# Fitting a nanobody to an anti-sigma factor antagonist

The surface this nanobody covers is a patch of helices and loops on an anti-sigma factor antagonist from Bdellovibrionales. Leucines, valines and isoleucines make much of it hydrophobic, while serines, a threonine, an arginine and exposed backbone offer polar partners. Structures and outcomes here are both computed, and none of the estimated effects on binding has been tested by experiment.

Target sequence: MTKNIGIKIEDNGKAKVVSIEGLLDAPMASAVHERLYDVLEGDTSTLIFNLENLEYISSAGLRVLLYSAQKMQAKKGKTALCKLPKNVQRVLDISGLNTVFTIYPDVSEAIAAMA

Starting nanobody: EVQLVESGGGLVQPGGSLRLSCAASGFTFDVLQTSWVRQAPGKGLEWVSYIIPEFNLINYADSVKGRFTISRDNSKNTLYLQMNSLRAEDTASYYCARLTDDSPALFVWGQGTLVTVSS

Backbone model:
């Protein structure tokens, strides 16, 4: 059994809140993808990533977040990123990926806006 | 080693067109995000466009939408930016940037190519 330290998925009303901490590197991106399979294929309508404790993100990490957003959009759901560390926010701003993701300061605001 | 070399900049009149090229070596334009970014004199970096082949995504900044077109030619390992209906505010150094495979995620940049839109 693979241990997915640093990934936490919680129900919060009509949303799934996925907290990722530490390094979102290639192994962790694969683990997130595995943990989210049923959420992305199921009837969950709102997916929120809490990135408060993320130390940094790899290209594989960005790709799994992009994949999740695209799968949610395909089933007319919503995806948000919350509490981005400055280094992650800079990567999104420079790359233009902030046009793909909806970003909120915290999970409470994301839930309020997307409910 | 990943290297990016931009070319095709120059002096052009308002309303004119230019095509920028970004030749890549050390990787292929097959999966990862590649972007055009510009820096006007005395200003910060401004994202212009990206292509993300893995997800079939192409997007543009509002300031250039409808006028600029990003494309790639995988057989030549080259990224392009076709710029039409150029305006004075498009004057900038244009950079090709590629998302690395490294941890943390970083962009590798070329040296840039200067576009000047002036009468």
């Amino acid at each position: 059994m693979t241990k997915n330290i640093g990934i936490k998925i919680e129900d919060n009303g009509k949303a799934k809140v996925v907290s990722i901490e530490g390094l979102l590197d290639a192994p962790m991106a694969s683990a997130v993808h595995e943990r989210l399979y049923d959420v992305l294929e199921g009837d969950t309508s709102t997916l929120i990533f809490n990135l408060e404790n993320l130390e940094y993100i790899s290209s594989a990490g960005l790709r799994v977040l992009l994949y999740s957003a695209q799968k949610m959009q395909a089933k007319k759901g919503k995806t948000a990123l919350c509490k981005l560390p400055k280094n992650v926010q800079r990567v999104l701003d420079i790359s233009g990926l902030n046009t793909v993701f909806t970003i909120y300061p915290d999970v409470s605001e994301a839930i309020a806006a997307m409910a | 080693e990943v290297q990016l070399v931009e070319s095709g900049g120059g002096l052009v009149q308002p309303g004119g067109s230019l095509r920028l090229s970004c030749a890549a070596s050390g990787f292929t334009f097959d999966v990862l995000q590649t972007s055009w970014v510009r820096q006007a004199p005395g200003k910060g970096l401004e994202w212009v466009s990206y292509i993300i082949p893995e997800f079939n995504l192409i997007n543009y900044a509002d300031s250039v939408k409808g006028r600029f077109t990003i494309s790639r030619d995988n057989s030549k390992n080259t990224l392009y930016l076709q710029m039409n209906s150029l305006r004075a505010e498009d004057t900038a150094s244009y950079y090709c940037a590629r998302l690395t495979d490294d941890s943390p995620a970083l962009f590798v940049w070329g040296q840039g190519t200067l576009v000047t839109v002036s009468s």

Numbering runs sequentially along each chain rather than by an antibody scheme. Target residues are always labelled as such, and all others belong to the binder, whose recognition loops are CDR1, CDR2 and CDR3. Each design is made from, and compared with, the best so far, called the incumbent.

## CDR2 and its neighbouring loops

Q: Leu32 rests against target Arg63, Tyr50 lies on target Gly96, and both Tyr50 and Asn59 hydrogen-bond to target Thr99. What follows from Leu32 to Arg, Tyr50 to Trp and Asn59 to Asp?

A: The combination is expected to hurt badly, and no reliable pose emerges. Charge repulsion near target Arg63, crowding by tryptophan and disturbed hydrogen bonding are all possible causes.

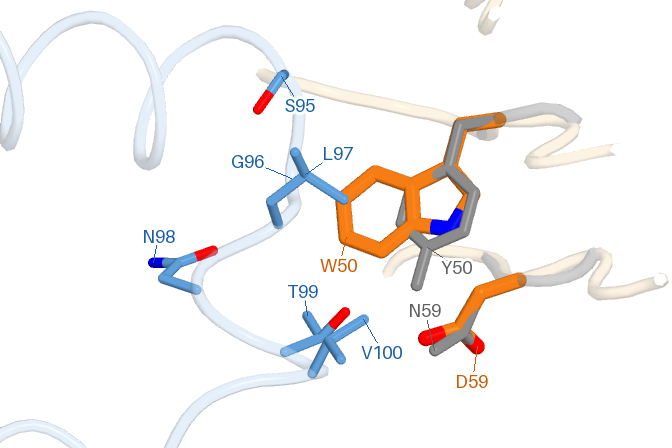
Tyr50 to Trp and Asn59 to Asp are overlaid on the earlier pose near target Gly96 and Thr99, with old side chains gray, new ones orange and target residues blue. In every panel, a dashed line is a polar contact in that particular model; the text counts only contacts that most of the models share.

Q: Glu54 forms a salt bridge with target Arg63, Asn59 bonds to target Thr99, and Pro104 leans on target Tyr56. How do Glu54 to Asp, Asn59 to Thr and Pro104 to Ala fare?

A: They are expected to hurt greatly, leaving the binder's placement uncertain. Each new side chain is smaller and may fall short of its partner.

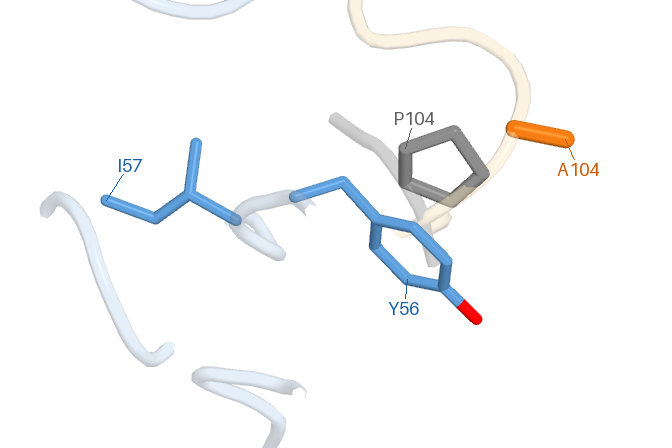
Pro104 to Ala is overlaid on the earlier pose beside target Tyr56 and Ile57.

Q: Phe55 covers target Leu66, Tyr67 and Gln70, while Ser103 grazes target Asp25, Tyr56 and Ser58. What about Phe55 to Ser with Ser103 to Asn?

A: This pair is expected to hurt severely. Without a trustworthy pose, the loss of Phe55's broad packing surface is only a plausible explanation.

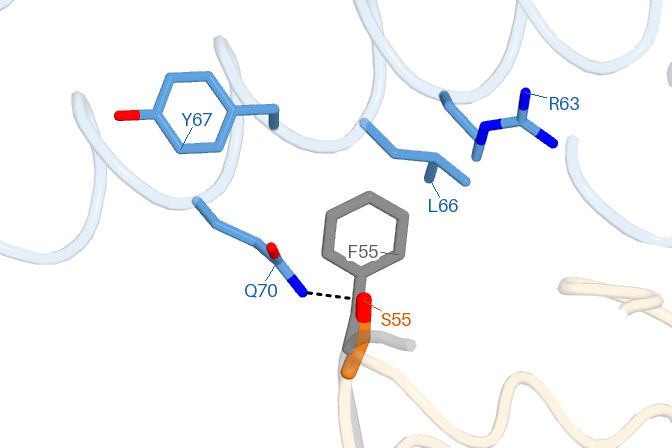
Phe55 to Ser appears with target Leu66, Tyr67 and Gln70.

Q: Gln33 hydrogen-bonds to the backbone of target Ser95 and touches target Leu97, and Pro104 meets target Tyr56. What do Gln33 to Asn and Pro104 to Tyr do?

A: They are expected to hurt. Tyr104 still meets target Tyr56, but Asn33 leaves its former partners for target Arg63, which Leu32 releases. The shorter amide may be unable to reach the backbone.

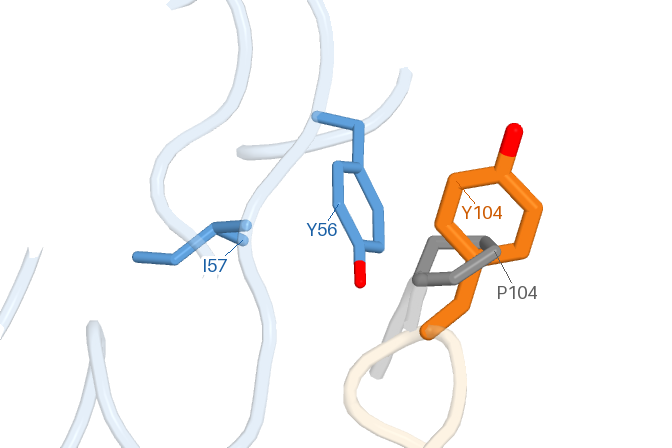
Pro104 to Tyr is shown beside target Tyr56 and Ile57.

Q: Tyr50 contacts target Gly96 and Thr99, and Phe55 spans target Leu66, Tyr67 and Gln70. What happens with Tyr50 to Gln and Phe55 to Leu?

A: Together they are expected to hurt a great deal, and the complex cannot be modelled with confidence. Removing both rings may sacrifice too much packing.

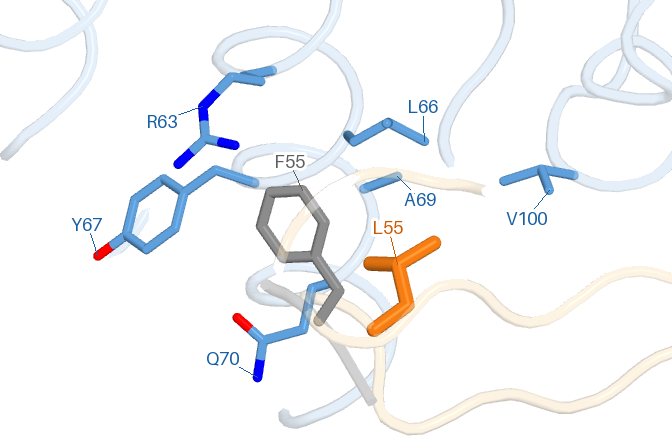
Phe55 to Leu faces target Leu66, Tyr67 and Gln70.

Q: Leu57 lies against target Gln70, and Asp102 skims target Ser58 and Ser59. How does the design with Leu57 to Asn and Asp102 to Ser compare?

A: These edits are expected to hurt. Ser102 gains a backbone hydrogen bond with target Ser59, but Asn57 hardly reaches the target and Phe55 loses target Leu66. Looser CDR2 packing may outweigh the gain.

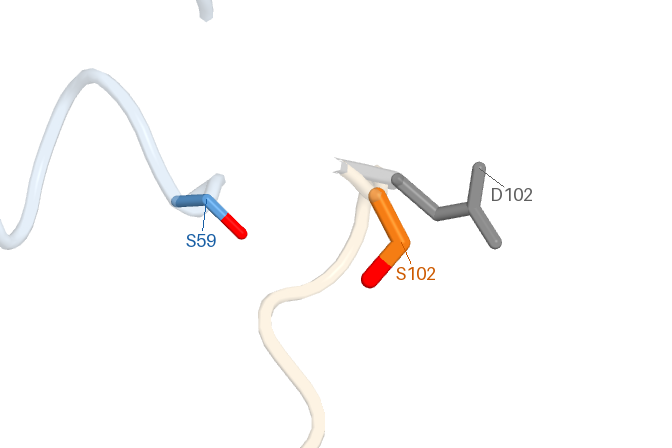
Asp102 to Ser is drawn next to target Ser59.

Q: Asn59 bonds to target Thr99, Pro104 touches target Tyr56, and Ala105 pairs backbones with target Ile57 while contacting target Ser58. What comes of Asn59 to Leu, Pro104 to Leu and Ala105 to Val?

A: The set is expected to hurt heavily and yields no dependable pose. Leucine cannot reproduce Asn59's side-chain hydrogen bond, although no single edit can be blamed.

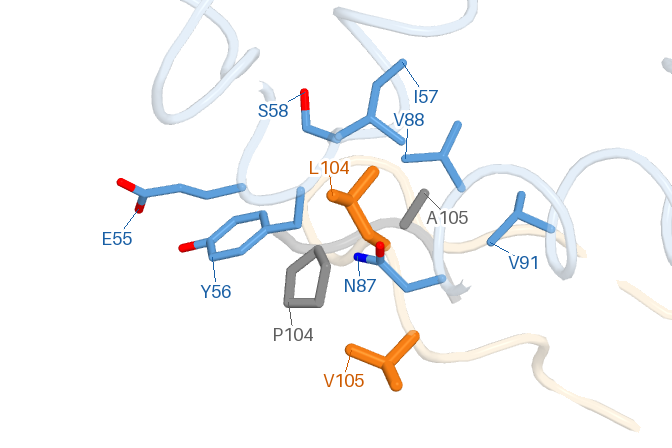
Ala105 to Val and Pro104 to Leu are overlaid on the earlier pose near target Tyr56, Ile57 and Val91.

## The surfaces around target Gly96 and Ile57

Q: Tyr50 sits on target Gly96 and bonds to target Thr99, while Phe107 touches target Ser95. What is the effect of Tyr50 to Phe with Phe107 to Leu?

A: The pair is expected to help, and both edits enter the incumbent. Phe50 gives up the hydrogen bond and packs against target Gly96 and Val100. Leu107 meets target Ile94 in place of Trp109, and Ser35 bonds to the backbone of target Ser95. A closer hydrophobic fit may be responsible, through either edit or both.

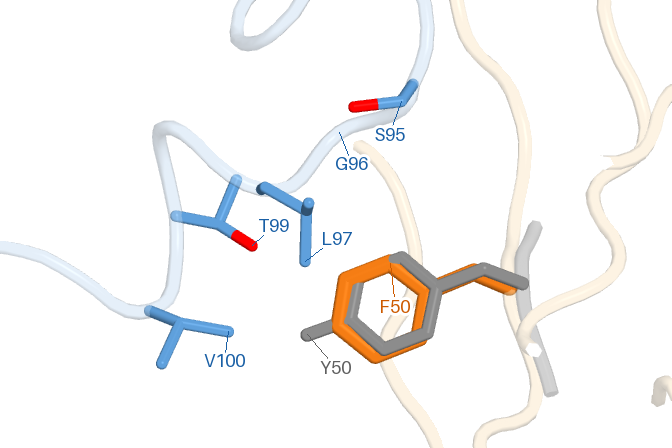
Tyr50 to Phe is shown with target Gly96, Thr99 and Val100.

Q: Ala105 contacts target Ile57 and Ser58, whereas Leu106 has no lasting target partner. What about Ala105 to Val and Leu106 to Arg?

A: These are expected to help, and both are carried forward. Val105 keeps the backbone pairing and nestles against target Ile57, Ser58, Ser59 and Leu62. Valine probably fills space that alanine leaves open, though Arg106, still without a steady contact, could contribute indirectly.

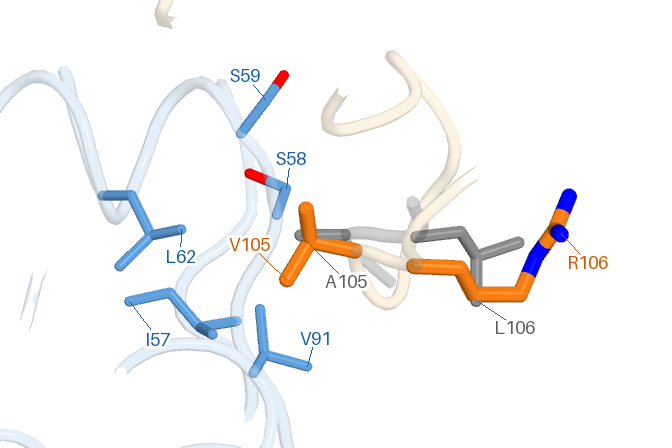
Ala105 to Val and Leu106 to Arg appear with target Ile57, Ser58, Ser59 and Leu62.

Q: Phe55 covers target Leu66, Tyr67 and Gln70, and Leu107 rests on target Ile94. Where do Phe55 to Leu and Leu107 to Arg lead?

A: They are expected to hurt. Arg107 bonds to the backbone of target Val91 and Asp93, but Leu55 misses target Tyr67 and Val105 loses target Leu62. The new polar contacts seem not to repay the lost packing.

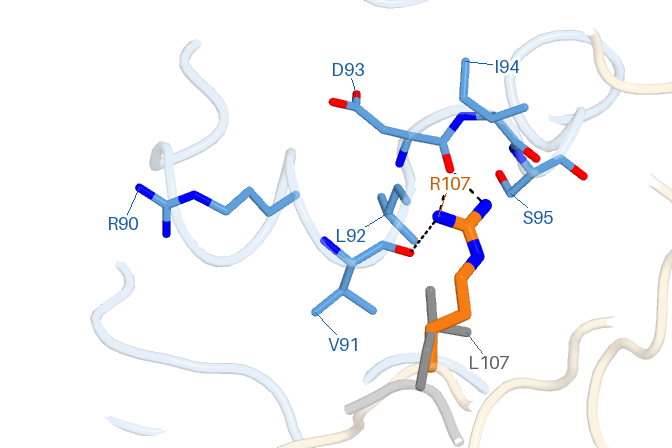
Leu107 to Arg is drawn near target Val91, Asp93 and Ile94.

Q: Phe50 touches target Gly96 and Val100, while Leu99 now only brushes target Leu62, Val91 and Leu97. How do Phe50 to Leu and Leu99 to Phe fare?

A: Little change is expected, so the incumbent stays. Leu50 loses target Val100, while Phe99 reaches target Leu62, Val91, Ser95 and Leu97. Packing gained in one place may offset packing lost in the other.

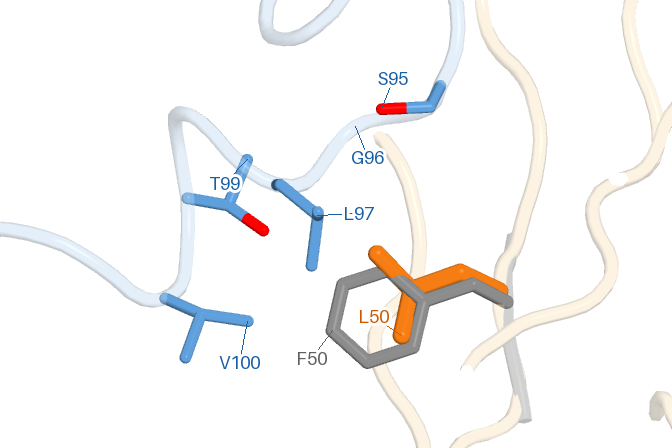
Phe50 to Leu is shown beside target Gly96 and Val100.

Q: Glu54 makes a salt bridge with target Arg63, and Val105 lies along target Ile57 through Ser59 and against target Leu62. What follows from Glu54 to Trp and Val105 to Thr?

A: This combination is expected to hurt. Trp54 touches target Arg63 without a salt bridge. Thr105 loses the backbone pairing and Pro104 leaves target Tyr56, suggesting that CDR3 shifts. Threonine resembles valine in shape, but its hydroxyl may suit this site poorly.

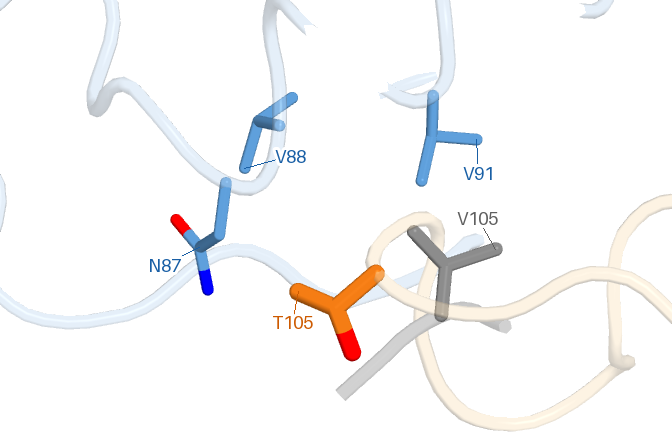
Val105 to Thr appears near target Asn87, Val88 and Val91, with the old binder overlaid on the new pose.

Q: Asp101 grazes target Ser59, Pro104 meets target Tyr56, and Val105 pairs with target Ile57. What do Asp101 to Gln, Pro104 to Phe and Val105 to Tyr do?

A: Taken together, they are expected to hurt. Phe104 takes over much of valine's former site, while Tyr105 bonds to the backbone of target Glu55. The rearranged loop no longer pairs with target Ile57, which may be the costly part.

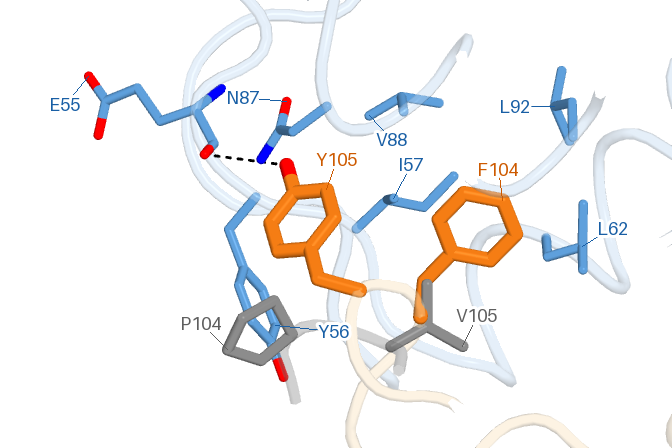
Val105 to Tyr and Pro104 to Phe are drawn among target Glu55, Tyr56, Ile57 and Leu62.

## The helix carrying target Leu66 and the tip of CDR3

Q: Gln33 touches target Leu97, and Phe55 lies across target Leu66, Tyr67 and Gln70. What happens with Gln33 to Leu and Phe55 to Lys?

A: They are expected neither to help nor to hurt appreciably, and are not kept. Leu33 contacts target Ser95 and Leu97, and Lys55 retains target Leu66 and Gln70. Lysine's long hydrocarbon stem may partly stand in for the ring.

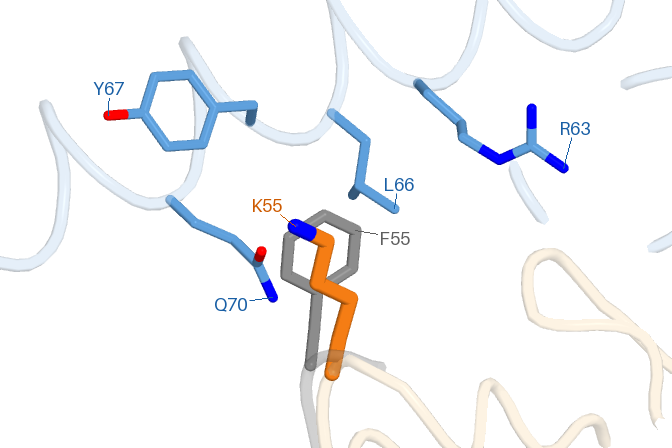
Phe55 to Lys faces target Leu66, Tyr67 and Gln70.

Q: Leu99 skims target Leu62, Val91 and Leu97, while Ser103 rests on target Tyr56. What about Leu99 to Val with Ser103 to Asn?

A: Predicted binding is about the same, and the incumbent stands. Val99 remains in marginal contact, and Asn103 adds a hydrogen bond to target Tyr56. Such a bond may gain little if it merely replaces one with water.

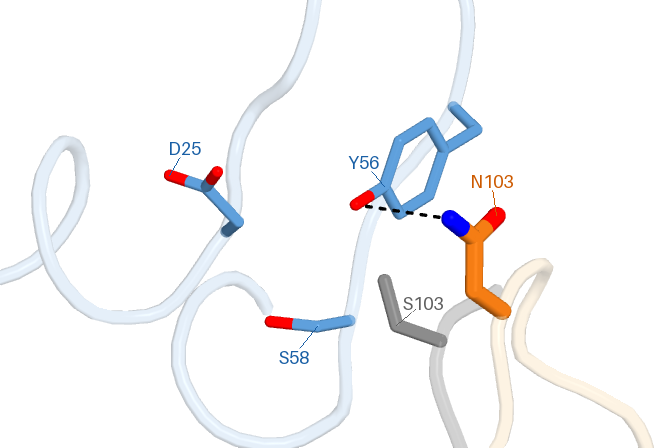
Ser103 to Asn is shown with target Asp25, Tyr56 and Ser58.

Q: Ile52 touches target Leu66, Asp101 brushes target Ser59, and Val105 sits by target Ile57 and Leu62. What comes of Ile52 to Trp, Asp101 to Tyr and Val105 to Phe?

A: No real difference is expected, so none is retained. Trp52 spreads onto target Leu62, Arg63 and Leu97, and Tyr101 bonds to target Arg63. Phe105 preserves the backbone pairing while reaching target Val88 and Val91. The contacts do not explain why this broader packing brings no gain.

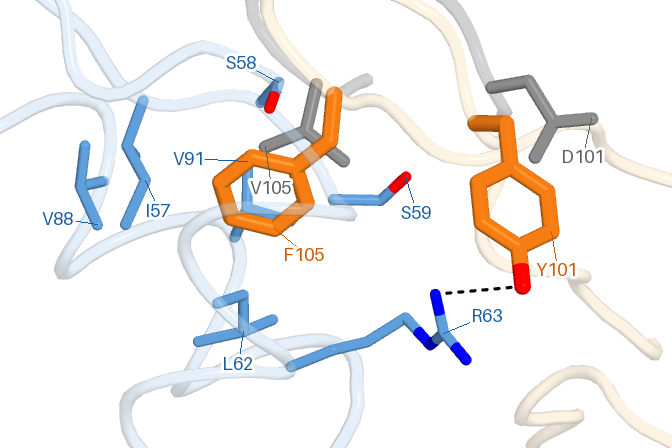
Val105 to Phe and Asp101 to Tyr appear with target Ile57, Arg63, Val88 and Val91.

Q: Thr34 and Pro53 have no persistent target contact, and Ser103 lies on target Tyr56. How do Thr34 to Met, Pro53 to Gln and Ser103 to Pro fare?

A: They are expected to help, and all three join the incumbent. Pro103 settles against target Leu23 and Ser58, while Phe55 trades target Gln70 for target Arg63. Proline may stiffen CDR3 in a useful shape. Met34 and Gln53 make no steady contact but could reshape the loops.

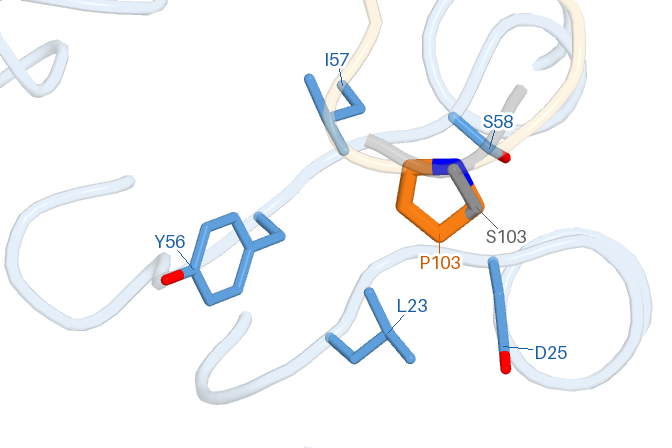
Ser103 to Pro is drawn near target Leu23, Tyr56 and Ser58.

Q: Phe55 now covers target Arg63, Leu66 and Tyr67, Leu57 touches target Val100, and Leu107 meets target Ile94 and Ser95. What follows from Phe55 to Trp, Leu57 to Gln and Leu107 to Lys?

A: The set is expected to hurt. Trp55 adds target Gln70 and Lys107 bonds to target Ser95, but Gln57 makes only glancing contact. Pro103 also loses target Leu23 and Val105 loses target Leu62, so weaker hydrophobic packing is a likely cause.

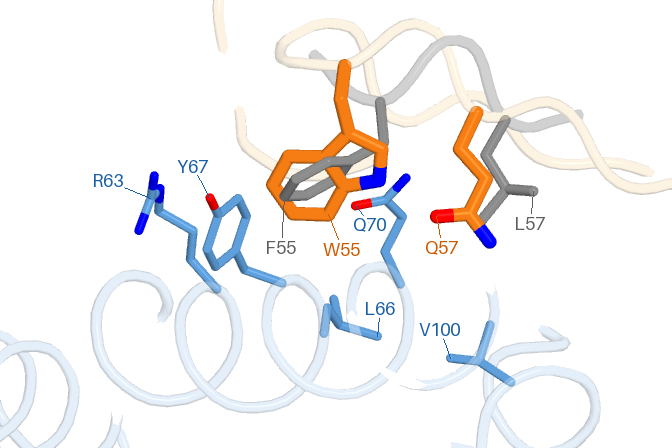
Phe55 to Trp and Leu57 to Gln are shown with target Leu66, Tyr67, Gln70 and Val100.

Q: Ile52 rests on target Leu66, and Asn59 hydrogen-bonds to target Thr99. What do Ile52 to Met and Asn59 to Leu do?

A: They are expected to hurt greatly. Met52 keeps target Leu66 and adds target Arg63, but Leu59 loses the hydrogen bond and Phe50 comes away from target Gly96 and Val100. Asn59 may hold this side of the interface in register.

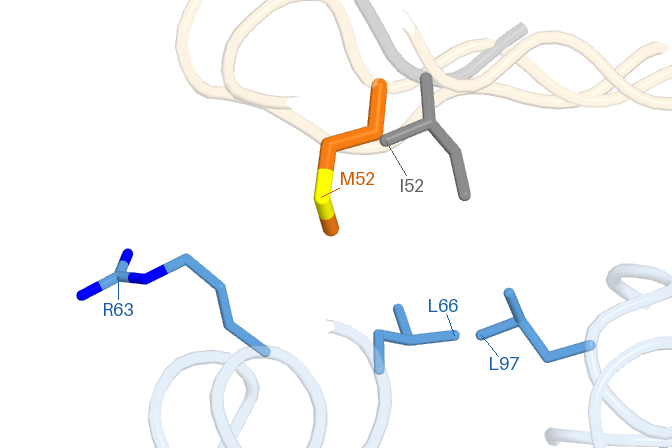
Ile52 to Met appears beside target Arg63, Leu66 and Leu97.

## The whole interface

The best design carries Thr34 to Met, Tyr50 to Phe, Pro53 to Gln, Ser103 to Pro, Ala105 to Val, Leu106 to Arg and Phe107 to Leu. Together these edits are expected to help greatly relative to the start, and the interface is modelled with confidence.

Final nanobody: EVQLVESGGGLVQPGGSLRLSCAASGFTFDVLQMSWVRQAPGKGLEWVSFIIQEFNLINYADSVKGRFTISRDNSKNTLYLQMNSLRAEDTASYYCARLTDDPPVRLVWGQGTLVTVSS

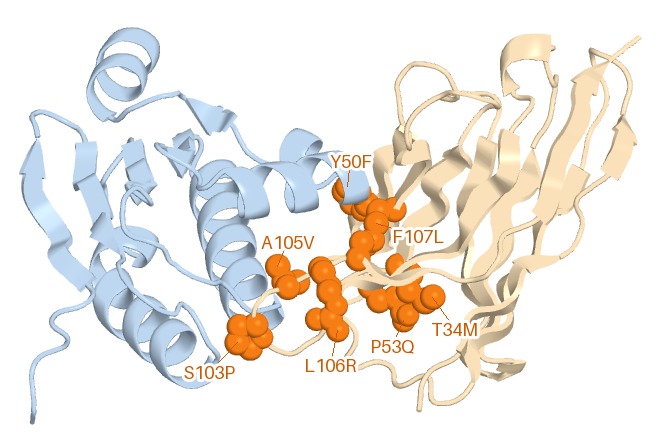
The final complex shows the target in pale blue and the binder in pale orange, with side chains that differ from the start as orange spheres.

Because every design combines edits, the preferences at individual positions are inferences. In CDR3, the predictions favor prolines at 103 and 104 against target Leu23, Ser58 and Tyr56. They also favor a nonpolar residue at 105 that preserves backbone pairing with target Ile57: valine serves, and phenylalanine appears tolerated. Leucine at 107 suits target Ile94 and Ser95.

In CDR2, they favor hydrophobic side chains, with Phe50 over target Gly96, Leu97 and Val100, Ile52 and Phe55 on target Leu66, and Leu57 on target Val100. Specific polar contacts frame this packing. Glu54 pairs with target Arg63, Asn59 bonds to target Thr99, and, from outside the loop, Gln33 and Trp47 bond to the backbone of target Ser95.

The predictions weigh most heavily against replacing Asn59, since every design that does so fares far worse. They also disfavor designs that replace Glu54 or Pro104, put an amide at binder position 57, or put a positive charge at 107. Overall, they favor snug nonpolar packing that leaves the backbone pairing, the salt bridge and the Asn59 hydrogen bond in place.